# Minibinder swaps against an Endozoicomonas MEKHLA protein

The target is a MEKHLA domain-containing protein from unclassified Endozoicomonas.

Target sequence: MISPQDPFLQQQGLLMANSYHTLRGQLLCGLPLNDSELGKKLYEHPSVILSHGTESDPVFCYGNLSAQSLFEMDWNTLTQMPSRHSAEQLNREERDRLLKIVSESGYIKNYSGIRVSSTGRRFLIEQAVVWNLYDEEDKYRGQAAKFNDWTFL

Starting binder: MARRRLRVEIFEFDEEEIAEYRRRFREEMERNPRYGELRSLTLFLAADGGFVTPFEAERGGRPLLVVIFDEEDEEVARAVEEVAEEVRRARRRR

In silico complex, binder last:
């Protein structure tokens, strides 16, 4: 279990929030970028927030409390879970087209999808935003997703 | 581990066309008996035999509508293209 005071939460929170602001011109969850408690506030925020790194088959590296609750997984379990399934089903040409669009856009919005929790509960995610993460040197560091609407099926 | 044949379609629609597409696509799916049981709201991007919703991206400040779907699901594949043609026709009549 990660502590709300863990330095990683502030570090990752800043990465997600600065990237979100750069790409969308908006504050992530309405929180100021210079908030010294930004990481804690994102971690405890009622929106689901998830992030993964840059490996070819990415695993989540971050999931806030709302994500852990919805997926019914603790931090350790969630951060060992592969973050995607659909991209593996695209052939290489279609995958390259999708990745190019996302790379040029930097983000996507109004994404919907069905997910399953660790106990088998199915839910529809709606109006999700996915955005690319860039560090202070403009190096790609992965992706984050945020949503605050879901419907149990 | 069977690999599905997913396809990506990209439509250079403005915001009004995207809204029209989403409305028409929902109506098309709601009329299908297969979707009416669970609802037009059930979307399967990575699920076997599922449907995908369109999502939106940008290029140069202009919106794009991106649809990922199972090209072997003939009802979905047909709907993706037919709704796009209906939106184009509606805009040409203006």
């Amino acid at each position: 279990m990660i502590s709300p005071q863990d330095p990683f939460l502030q570090q990752q929170g800043l990465l997600m929030a600065n990237s979100y602001h750069t790409l969308r011109g908006q504050l992530l969850c309405g929180l100021p970028l210079n908030d010294s408690e930004l990481g804690k506030k994102l971690y405890e925020h009622p929106s689901v927030i998830l992030s993964h790194g840059t490996e070819s088959d990415p695993v989540f590296c971050y999931g806030n409390l709302s994500a852990q609750s919805l997926f019914e997984m603790d931090w350790n379990t969630l951060t060992q879970m592969p973050s995607r399934h659909s991209a593996e089903q695209l052939n290489r040409e279609e995958r390259d087209r999708l990745l190019k669009i996302v790379s040029e856009s930097g983000y996507i919005k109004n994404y919907s999808g069905i997910r399953v929790s660790s106990t088998g509960r199915r839910f529809l995610i709606e109006q999700a935003v996915v955005w690319n993460l860039y560090d202070e040197e403009d190096k790609y560091r992965g992706q984050a997703a945020k949503f605050n609407d879901w419907t149990f099926l | 581990m069977a690999r599905r044949r997913l396809r990506v379609e990209i439509f250079e629609f403005d915001e009004e066309e995207i809204a029209e597409y989403r409305r028409r696509f929902r109506e098309e799916m709601e009329r299908n008996p297969r979707y009416g049981e669970l609802r037009s709201l059930t979307l399967f991007l990575a699920a076997d035999g599922g449907f995908v919703t369109p999502f939106e991206a940008e290029r140069g400040g202009r919106p794009l509508l991106v649809v990922i779907f199972d090209e072997e699901d003939e009802e979905v594949a047909r709907a993706v293209e037919e709704v796009a043609e209906e939106v184009r026709r509606a805009r040409r009549r203006r």

Every structure here is predicted, and every outcome comes from comparing modelled interfaces rather than from measurement.

## Design 1: Met29 to Pro, Leu43 to Tyr

Q: Do the binder swaps Met29 to Pro and Leu43 to Tyr leave binding intact?

A: No, they are predicted to impair it, so the starting binder remains the running best. Neither helix residue Met29 nor loop residue Leu43 holds a steady target contact, yet the variant has no reliable placement. Proline may disrupt the helix, but the swaps are not tested separately.

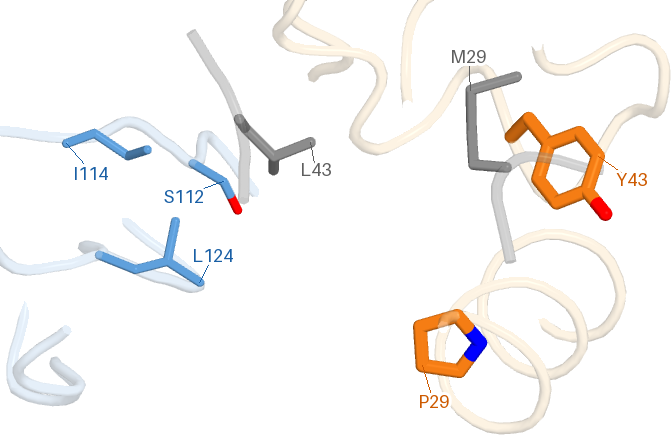
Leu43 to Tyr and Met29 to Pro on the earlier pose, with old side chains gray, new ones orange, and target Ser112, Ile114 and Leu124 blue. Each close-up shows one of several predicted models, with close polar atoms joined by dashes; only those that persist from model to model count as bonds in the text.

## Design 2: Glu58 to Leu

Q: How does Glu58 to Leu in the binder affect the bound state?

A: The modelled complex is destabilised, and the swap is dropped. Glu58, on the fourth strand, hydrogen-bonds through its backbone to target Ser105, and both rests against and hydrogen-bonds to target Tyr107. Leucine has no polar tip, which may explain why the pose becomes uncertain.

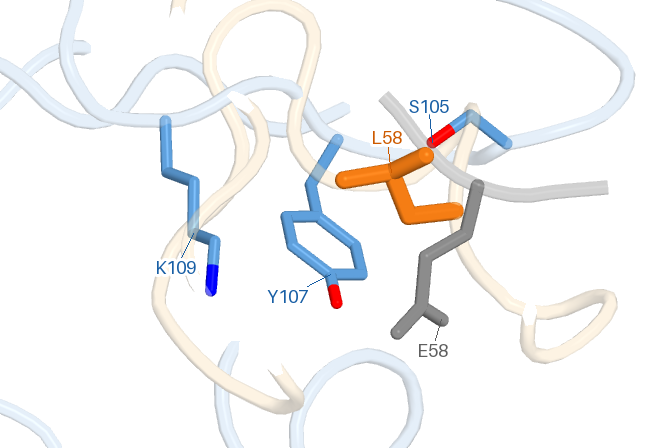
Glu58 to Leu on the earlier pose, with target Ser105, Tyr107 and Lys109.

## Design 3: Glu58 to Gly

Q: Were the binder to carry Glu58 to Gly, how would it fare?

A: It is predicted to do worse than the running best, which stands. No convincing pose emerges. Glycine removes the side chain that meets target Tyr107, and its flexibility may also loosen the strand.

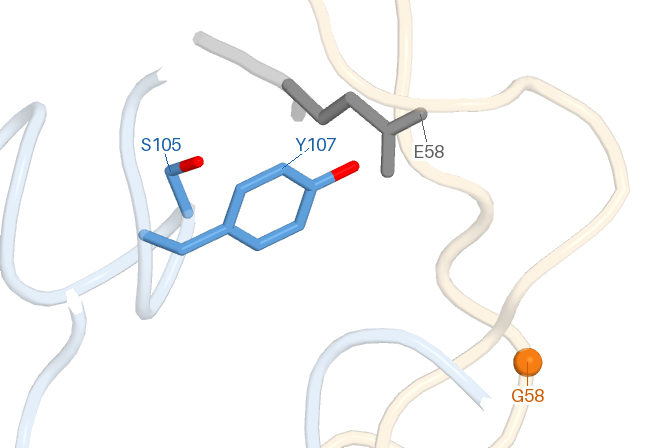
Glu58 to Gly on the earlier pose, with target Ser105 and Tyr107.

## Design 4: Arg39 to Trp, Glu58 to Asp

Q: Is a binder with Arg39 to Trp and Glu58 to Asp predicted to be an improvement?

A: No, it is a predicted step backward, has no dependable pose and is set aside. Loop residue Arg39 has no stable target contact to lose. Aspartate keeps the charge of Glu58 but is shorter, so reaching target Tyr107 may take both length and polarity. The tryptophan could also be responsible.

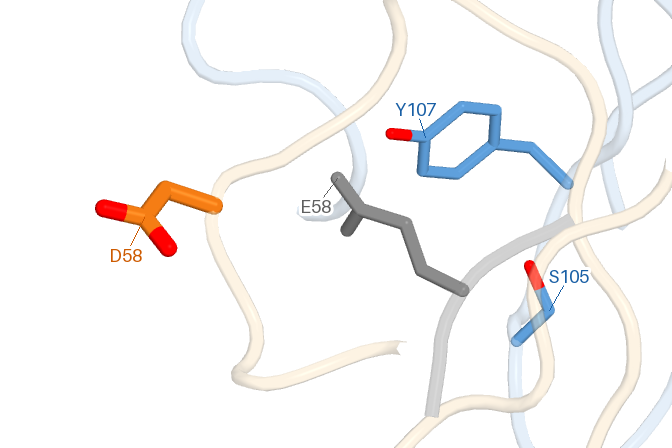
Glu58 to Asp on the earlier pose, with target Ser105 and Tyr107.

## Design 5: Ala57 to Val, Val66 to Leu

Q: What do Ala57 to Val and Val66 to Leu in the binder do to the interaction?

A: They are predicted to loosen it, and neither is kept. On neighbouring strands, Ala57 grazes target Ile101, Ser105, Tyr107 and Ile108, while Val66 lies against that same Ile101. Enlarging both may crowd this patch, although the pose is too uncertain to show it.

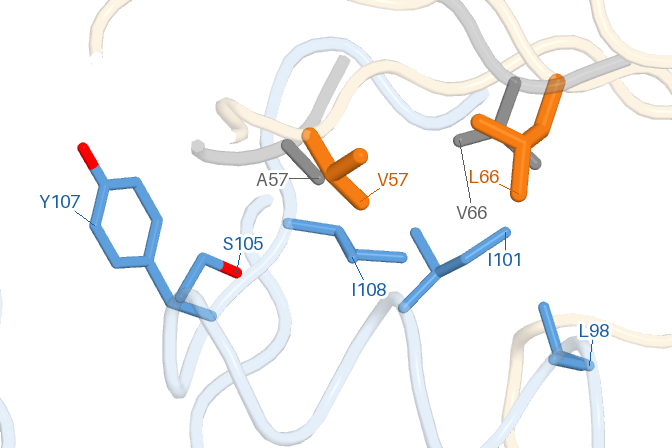
Ala57 to Val and Val66 to Leu, with target Leu98, Ile101, Ser105, Tyr107 and Ile108.

## Design 6: Phe55 to Asn

Q: Does binding survive the binder swap Phe55 to Asn?

A: Predicted binding suffers, so phenylalanine stays. From the fourth strand, its ring nestles against target Leu98, Ile108 and Tyr111. Small, polar asparagine probably cannot cover this hydrophobic surface, and the variant finds no clear placement.

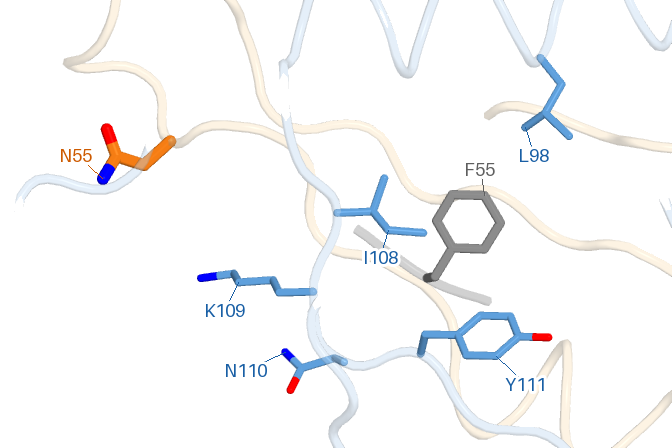
Phe55 to Asn on the earlier pose, with target Leu98, Ile108 and Tyr111.

## Design 7: Leu41 to Phe, Glu56 to Arg

Q: How would you characterise the impact of the binder swaps Leu41 to Phe and Glu56 to Arg?

A: The bound state is predicted to be less stable, and both are discarded. Loop residue Leu41 makes no lasting target contact. Glu56 pairs backbone to backbone with target Lys109 and hydrogen-bonds to target Asn110. Arginine would put positive charge beside that lysine, though either swap could account for the unresolved pose.

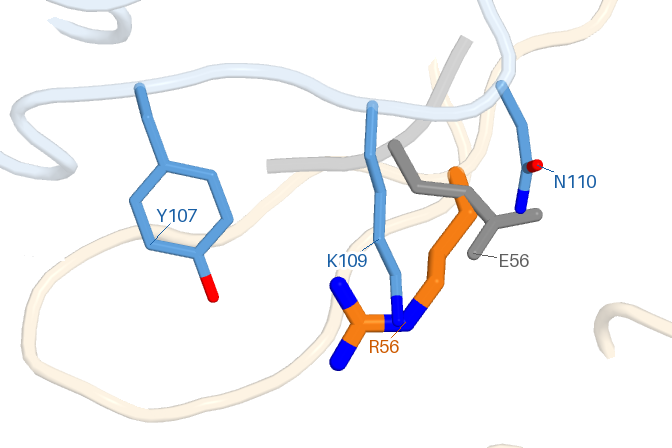
Glu56 to Arg on the earlier pose, with target Tyr107, Lys109 and Asn110.

## Design 8: Arg22 to Gln

Q: With Arg22 to Gln, how would the binder compare with the running best?

A: Likely worse, by prediction, so arginine remains. Arg22 reaches from the first helix to hydrogen-bond with the backbone of target Asn110. Shorter, neutral glutamine may not span that gap, and it yields no trustworthy pose.

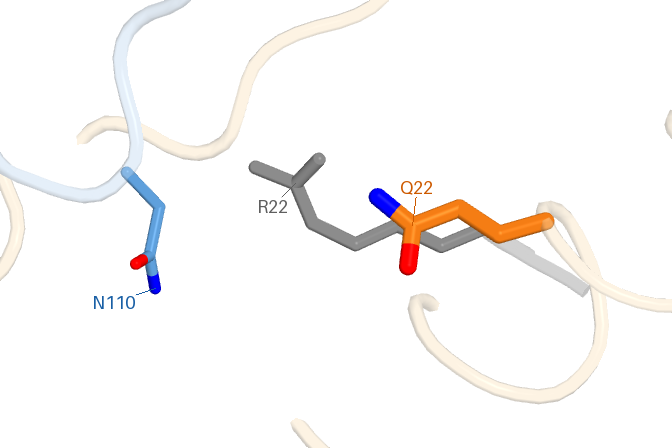
Arg22 to Gln on the earlier pose, with target Asn110.

## Design 9: Thr42 to Asn, Glu72 to Asp

Q: Would Thr42 to Asn with Glu72 to Asp improve on the running best?

A: Yes, this is a large predicted improvement and becomes the running best. In a binder loop, Thr42 only brushes target Ile114, whereas Asn42 sits against target Asn110 and hydrogen-bonds to its backbone. Loop position 72 has no steady target contact either way.

The pose also shifts. Binder Leu38 and Leu43 now meet target Leu124 and Ser112, respectively, and binder Leu6 trades target Leu90 for Glu93. Binder Val8 loses its backbone hydrogen bond to target Arg97, and binder Ile10 leaves target Ile101. Neither swap can be credited alone.

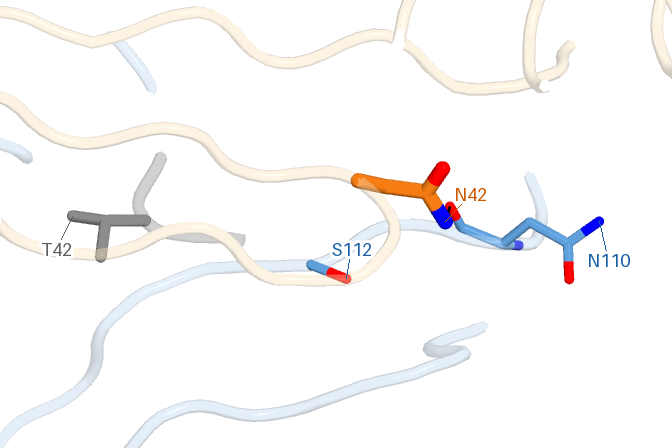
Thr42 to Asn, with the old binder laid onto the new pose, beside target Asn110 and Ser112.

## Design 10: Ser40 to Pro, Glu56 to Asp

Q: What happens to the interaction when the binder takes Ser40 to Pro and Glu56 to Asp?

A: It loosens greatly in the prediction, and the running best stands. Ser40 skims target Ser112, Leu124 and Glu126, while Glu56 now also forms a salt bridge with target Lys109. The variant has no credible pose, perhaps because aspartate falls short or proline constrains the loop.

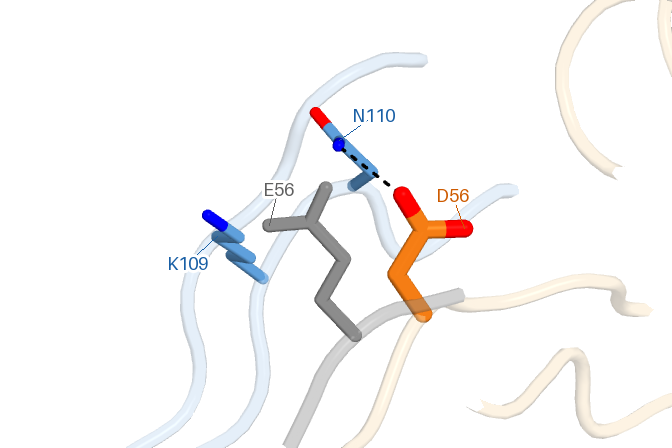
Glu56 to Asp, with target Lys109 and Asn110.

## Design 11: Phe51 to Thr

Q: Does the binder swap Phe51 to Thr preserve binding?

A: No, it severely impairs predicted binding and is rejected. Phe51, on the third strand, leans on target Glu94. Threonine keeps no steady target contact and the binder sits differently, suggesting that the ring helps set the pose.

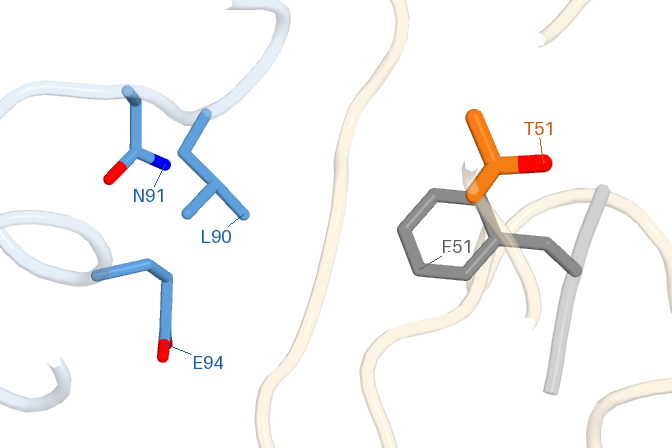
Phe51 to Thr, with target Leu90, Asn91 and Glu94.

## Design 12: Leu41 to Phe, Glu56 to Leu

Q: How do the binder swaps Leu41 to Phe and Glu56 to Leu affect the bound state?

A: They strongly destabilise the modelled complex and are dropped. Leu41 lightly touches target Glu126 and Gln127. Leucine at 56 cannot supply glutamate's salt bridge to target Lys109, and no firm pose results. Every Glu56 swap has come with a second change, so glutamate's importance remains an inference.

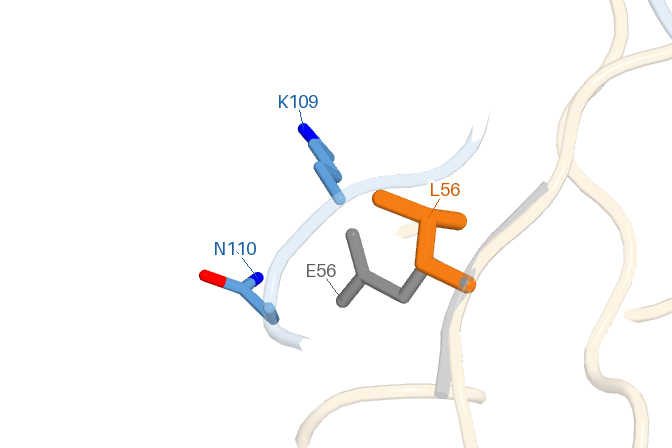
Glu56 to Leu on the earlier pose, with target Lys109 and Asn110.

## Design 13: Val8 to Thr

Q: Were the binder to carry Val8 to Thr, how would it fare?

A: It is predicted to do better, and becomes the running best. On the first strand, Val8 only grazes target Arg97 and Ile101. Threonine has a similar shape but carries a hydroxyl, and its new hydrogen bond to that arginine plausibly explains the gain. Binder Glu56 also settles against target Asn110, while binder Asn42 loses its bond there and binder Leu38 leaves target Leu124.

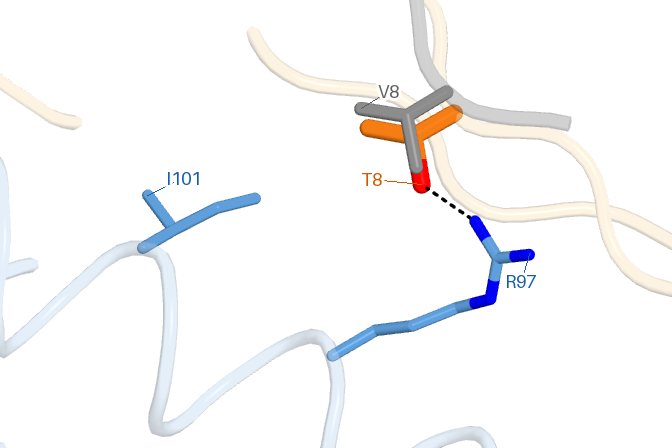
Val8 to Thr, with target Arg97 and Ile101.

## Design 14: Arg39 to Asn, Phe51 to Tyr

Q: Is a binder with Arg39 to Asn and Phe51 to Tyr expected to beat the running best?

A: No, it is a large predicted step backward, and neither swap is kept. Arg39 makes only glancing contacts, including target Leu124 and Leu153. Tyrosine retains the ring that meets target Glu94, but its hydroxyl may not fit. With no reliable pose, the cause stays open.

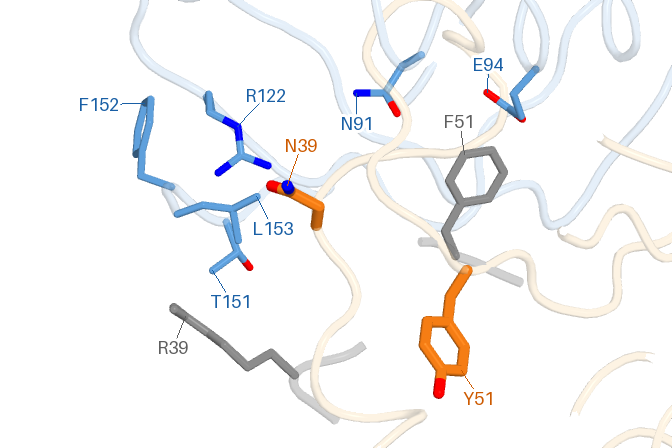
Arg39 to Asn and Phe51 to Tyr on the earlier pose, with target Asn91, Glu94, Arg122 and Leu153.

## Design 15: Glu28 to Val, Gly50 to Arg

Q: What do the binder swaps Glu28 to Val and Gly50 to Arg do to the interaction?

A: They are predicted to tighten it, and both join the running best. Helix position 28 has no steady target contact before or after. Gly50, on the third strand, has none either, but arginine's long side chain rests on target Leu90. Binder Arg4 and the backbone of binder Gly49 gain hydrogen bonds to target Asn91, and binder Leu38 replaces Ser40 against target Leu124. The contacts point to Arg50, though Val28 may contribute.

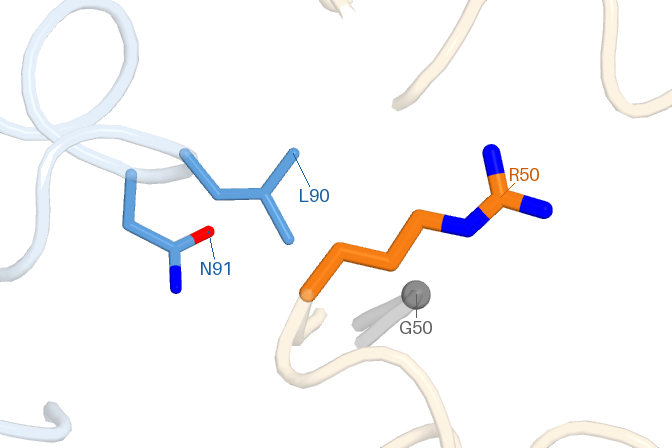
Gly50 to Arg, with target Leu90 and Asn91.

## Design 16: Thr8 to Ile

Q: Does the binder swap Thr8 to Ile leave binding intact?

A: No, predicted binding falls sharply, so threonine stays. Isoleucine presses against target Arg97 and Ile101 but gives up the hydrogen bond to the arginine. Binder Glu56 gains a salt bridge to target Lys109, yet binder Arg4, Leu6 and Leu43 lose contacts with target Asn91, Arg97 and Ile114, respectively. Threonine beats both valine and isoleucine, suggesting that its hydroxyl matters more than hydrophobic bulk.

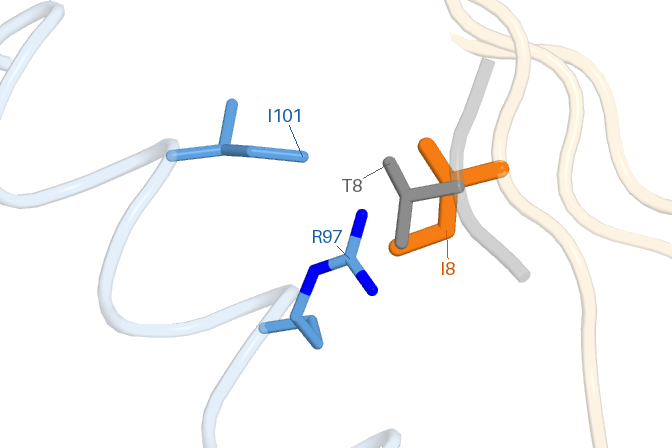
Thr8 to Ile, with target Arg97 and Ile101.

## Design 17: Asn42 to Thr, Leu43 to Lys

Q: What is the impact of the binder swaps Asn42 to Thr and Leu43 to Lys on the bound state?

A: It is predicted to be much less stable, and the running best stands. Asn42 brushes target Ser112 and Glu126, whereas threonine meets target Leu124. Leu43 covers target Ser112, Gly113, Ile114 and Leu124, but lysine meets only Leu124 and Thr151. Binder Arg4 also leaves target Leu90 and Asn91, and binder Leu6 leaves target Arg97. A charge may suit this largely nonpolar patch poorly, though the swaps are not separated.

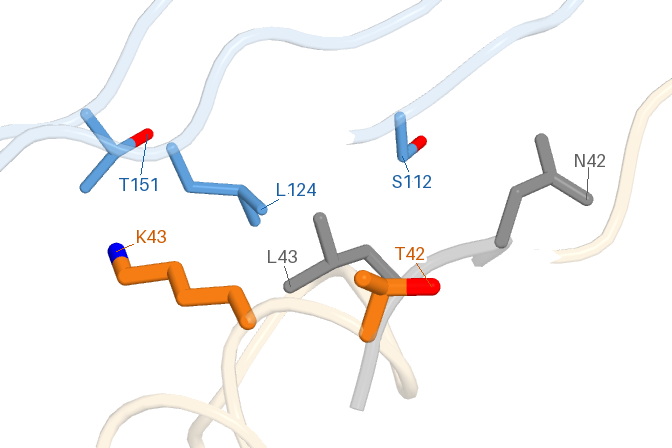
Leu43 to Lys and Asn42 to Thr, with the old binder laid onto the new pose, beside target Ser112, Leu124 and Thr151.

## Design 18: Asn42 to Met, Ala57 to Met

Q: How would a binder with Asn42 to Met and Ala57 to Met fare?

A: Worse than the running best, by prediction, so neither is kept. The methionines turn light touches into closer contact, Met42 with target Ser112 and Met57 with target Ser105. Binder Leu43 gains target Thr151 and binder Ala46 gains target Ile114, but Leu43 loses target Ser112 and Gly113, and binder Leu38 loses target Leu124. The added bulk may displace better contacts.

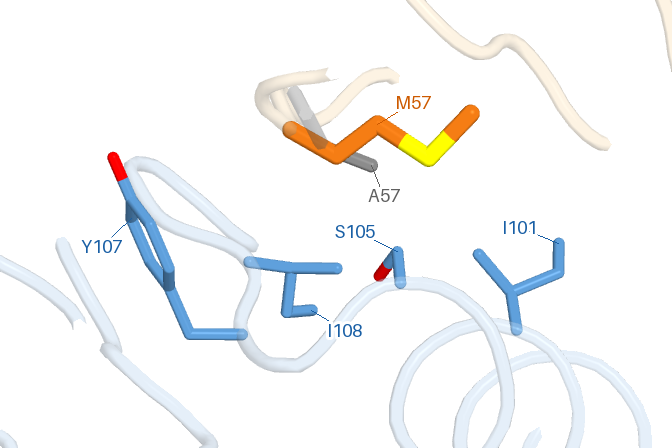
Ala57 to Met, with target Ile101, Ser105, Tyr107 and Ile108.

## What this target wants

Design 15 is the overall best, with a confidently modelled interface and far better predicted binding than the start. It carries Val8 to Thr, Glu28 to Val, Thr42 to Asn, Gly50 to Arg and Glu72 to Asp.

Final binder: MARRRLRTEIFEFDEEEIAEYRRRFREVMERNPRYGELRSLNLFLAADGRFVTPFEAERGGRPLLVVIFDEDDEEVARAVEEVAEEVRRARRRR

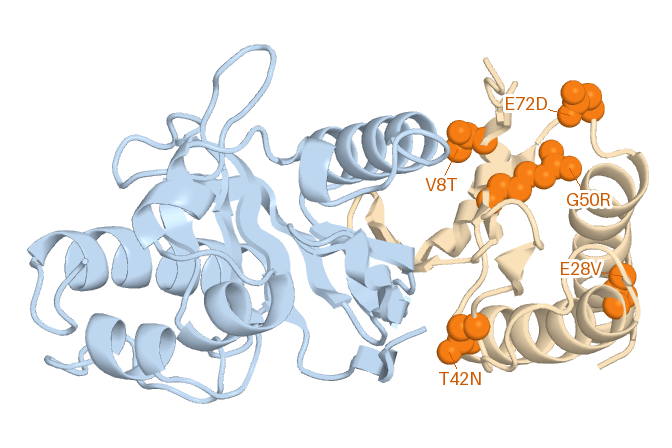
The final complex, with the target pale blue, the binder pale orange and side chains that differ from the start as orange spheres.

The predictions favor a binder strand paired with target Lys109. Along it, binder Phe55 covers target Leu98, Ile101, Ile108 and Tyr111, while glutamates at 56 and 58 meet target Lys109, Asn110 and Tyr107. Binder Arg22 supplies a long hydrogen-bond donor for the backbone of target Asn110.

Toward the target helix bearing Glu94 and Arg97, they favor phenylalanine at binder position 51 and a small hydroxyl side chain at 8. Nearby, binder Arg4 and Arg50 rest on target Leu90. In the binder loop, Leu38 and Leu43 provide hydrophobic cover for target Leu124, with Leu43 also reaching Ile114.

The clearest things to avoid in the binder are small polar replacements for Phe51 or Phe55, a nonpolar residue at 8, and replacing Arg22 or Glu58. Paired swaps suggest, less firmly, keeping Asn42 and Glu56 and avoiding charge at 43 or extra bulk at 57 and 66.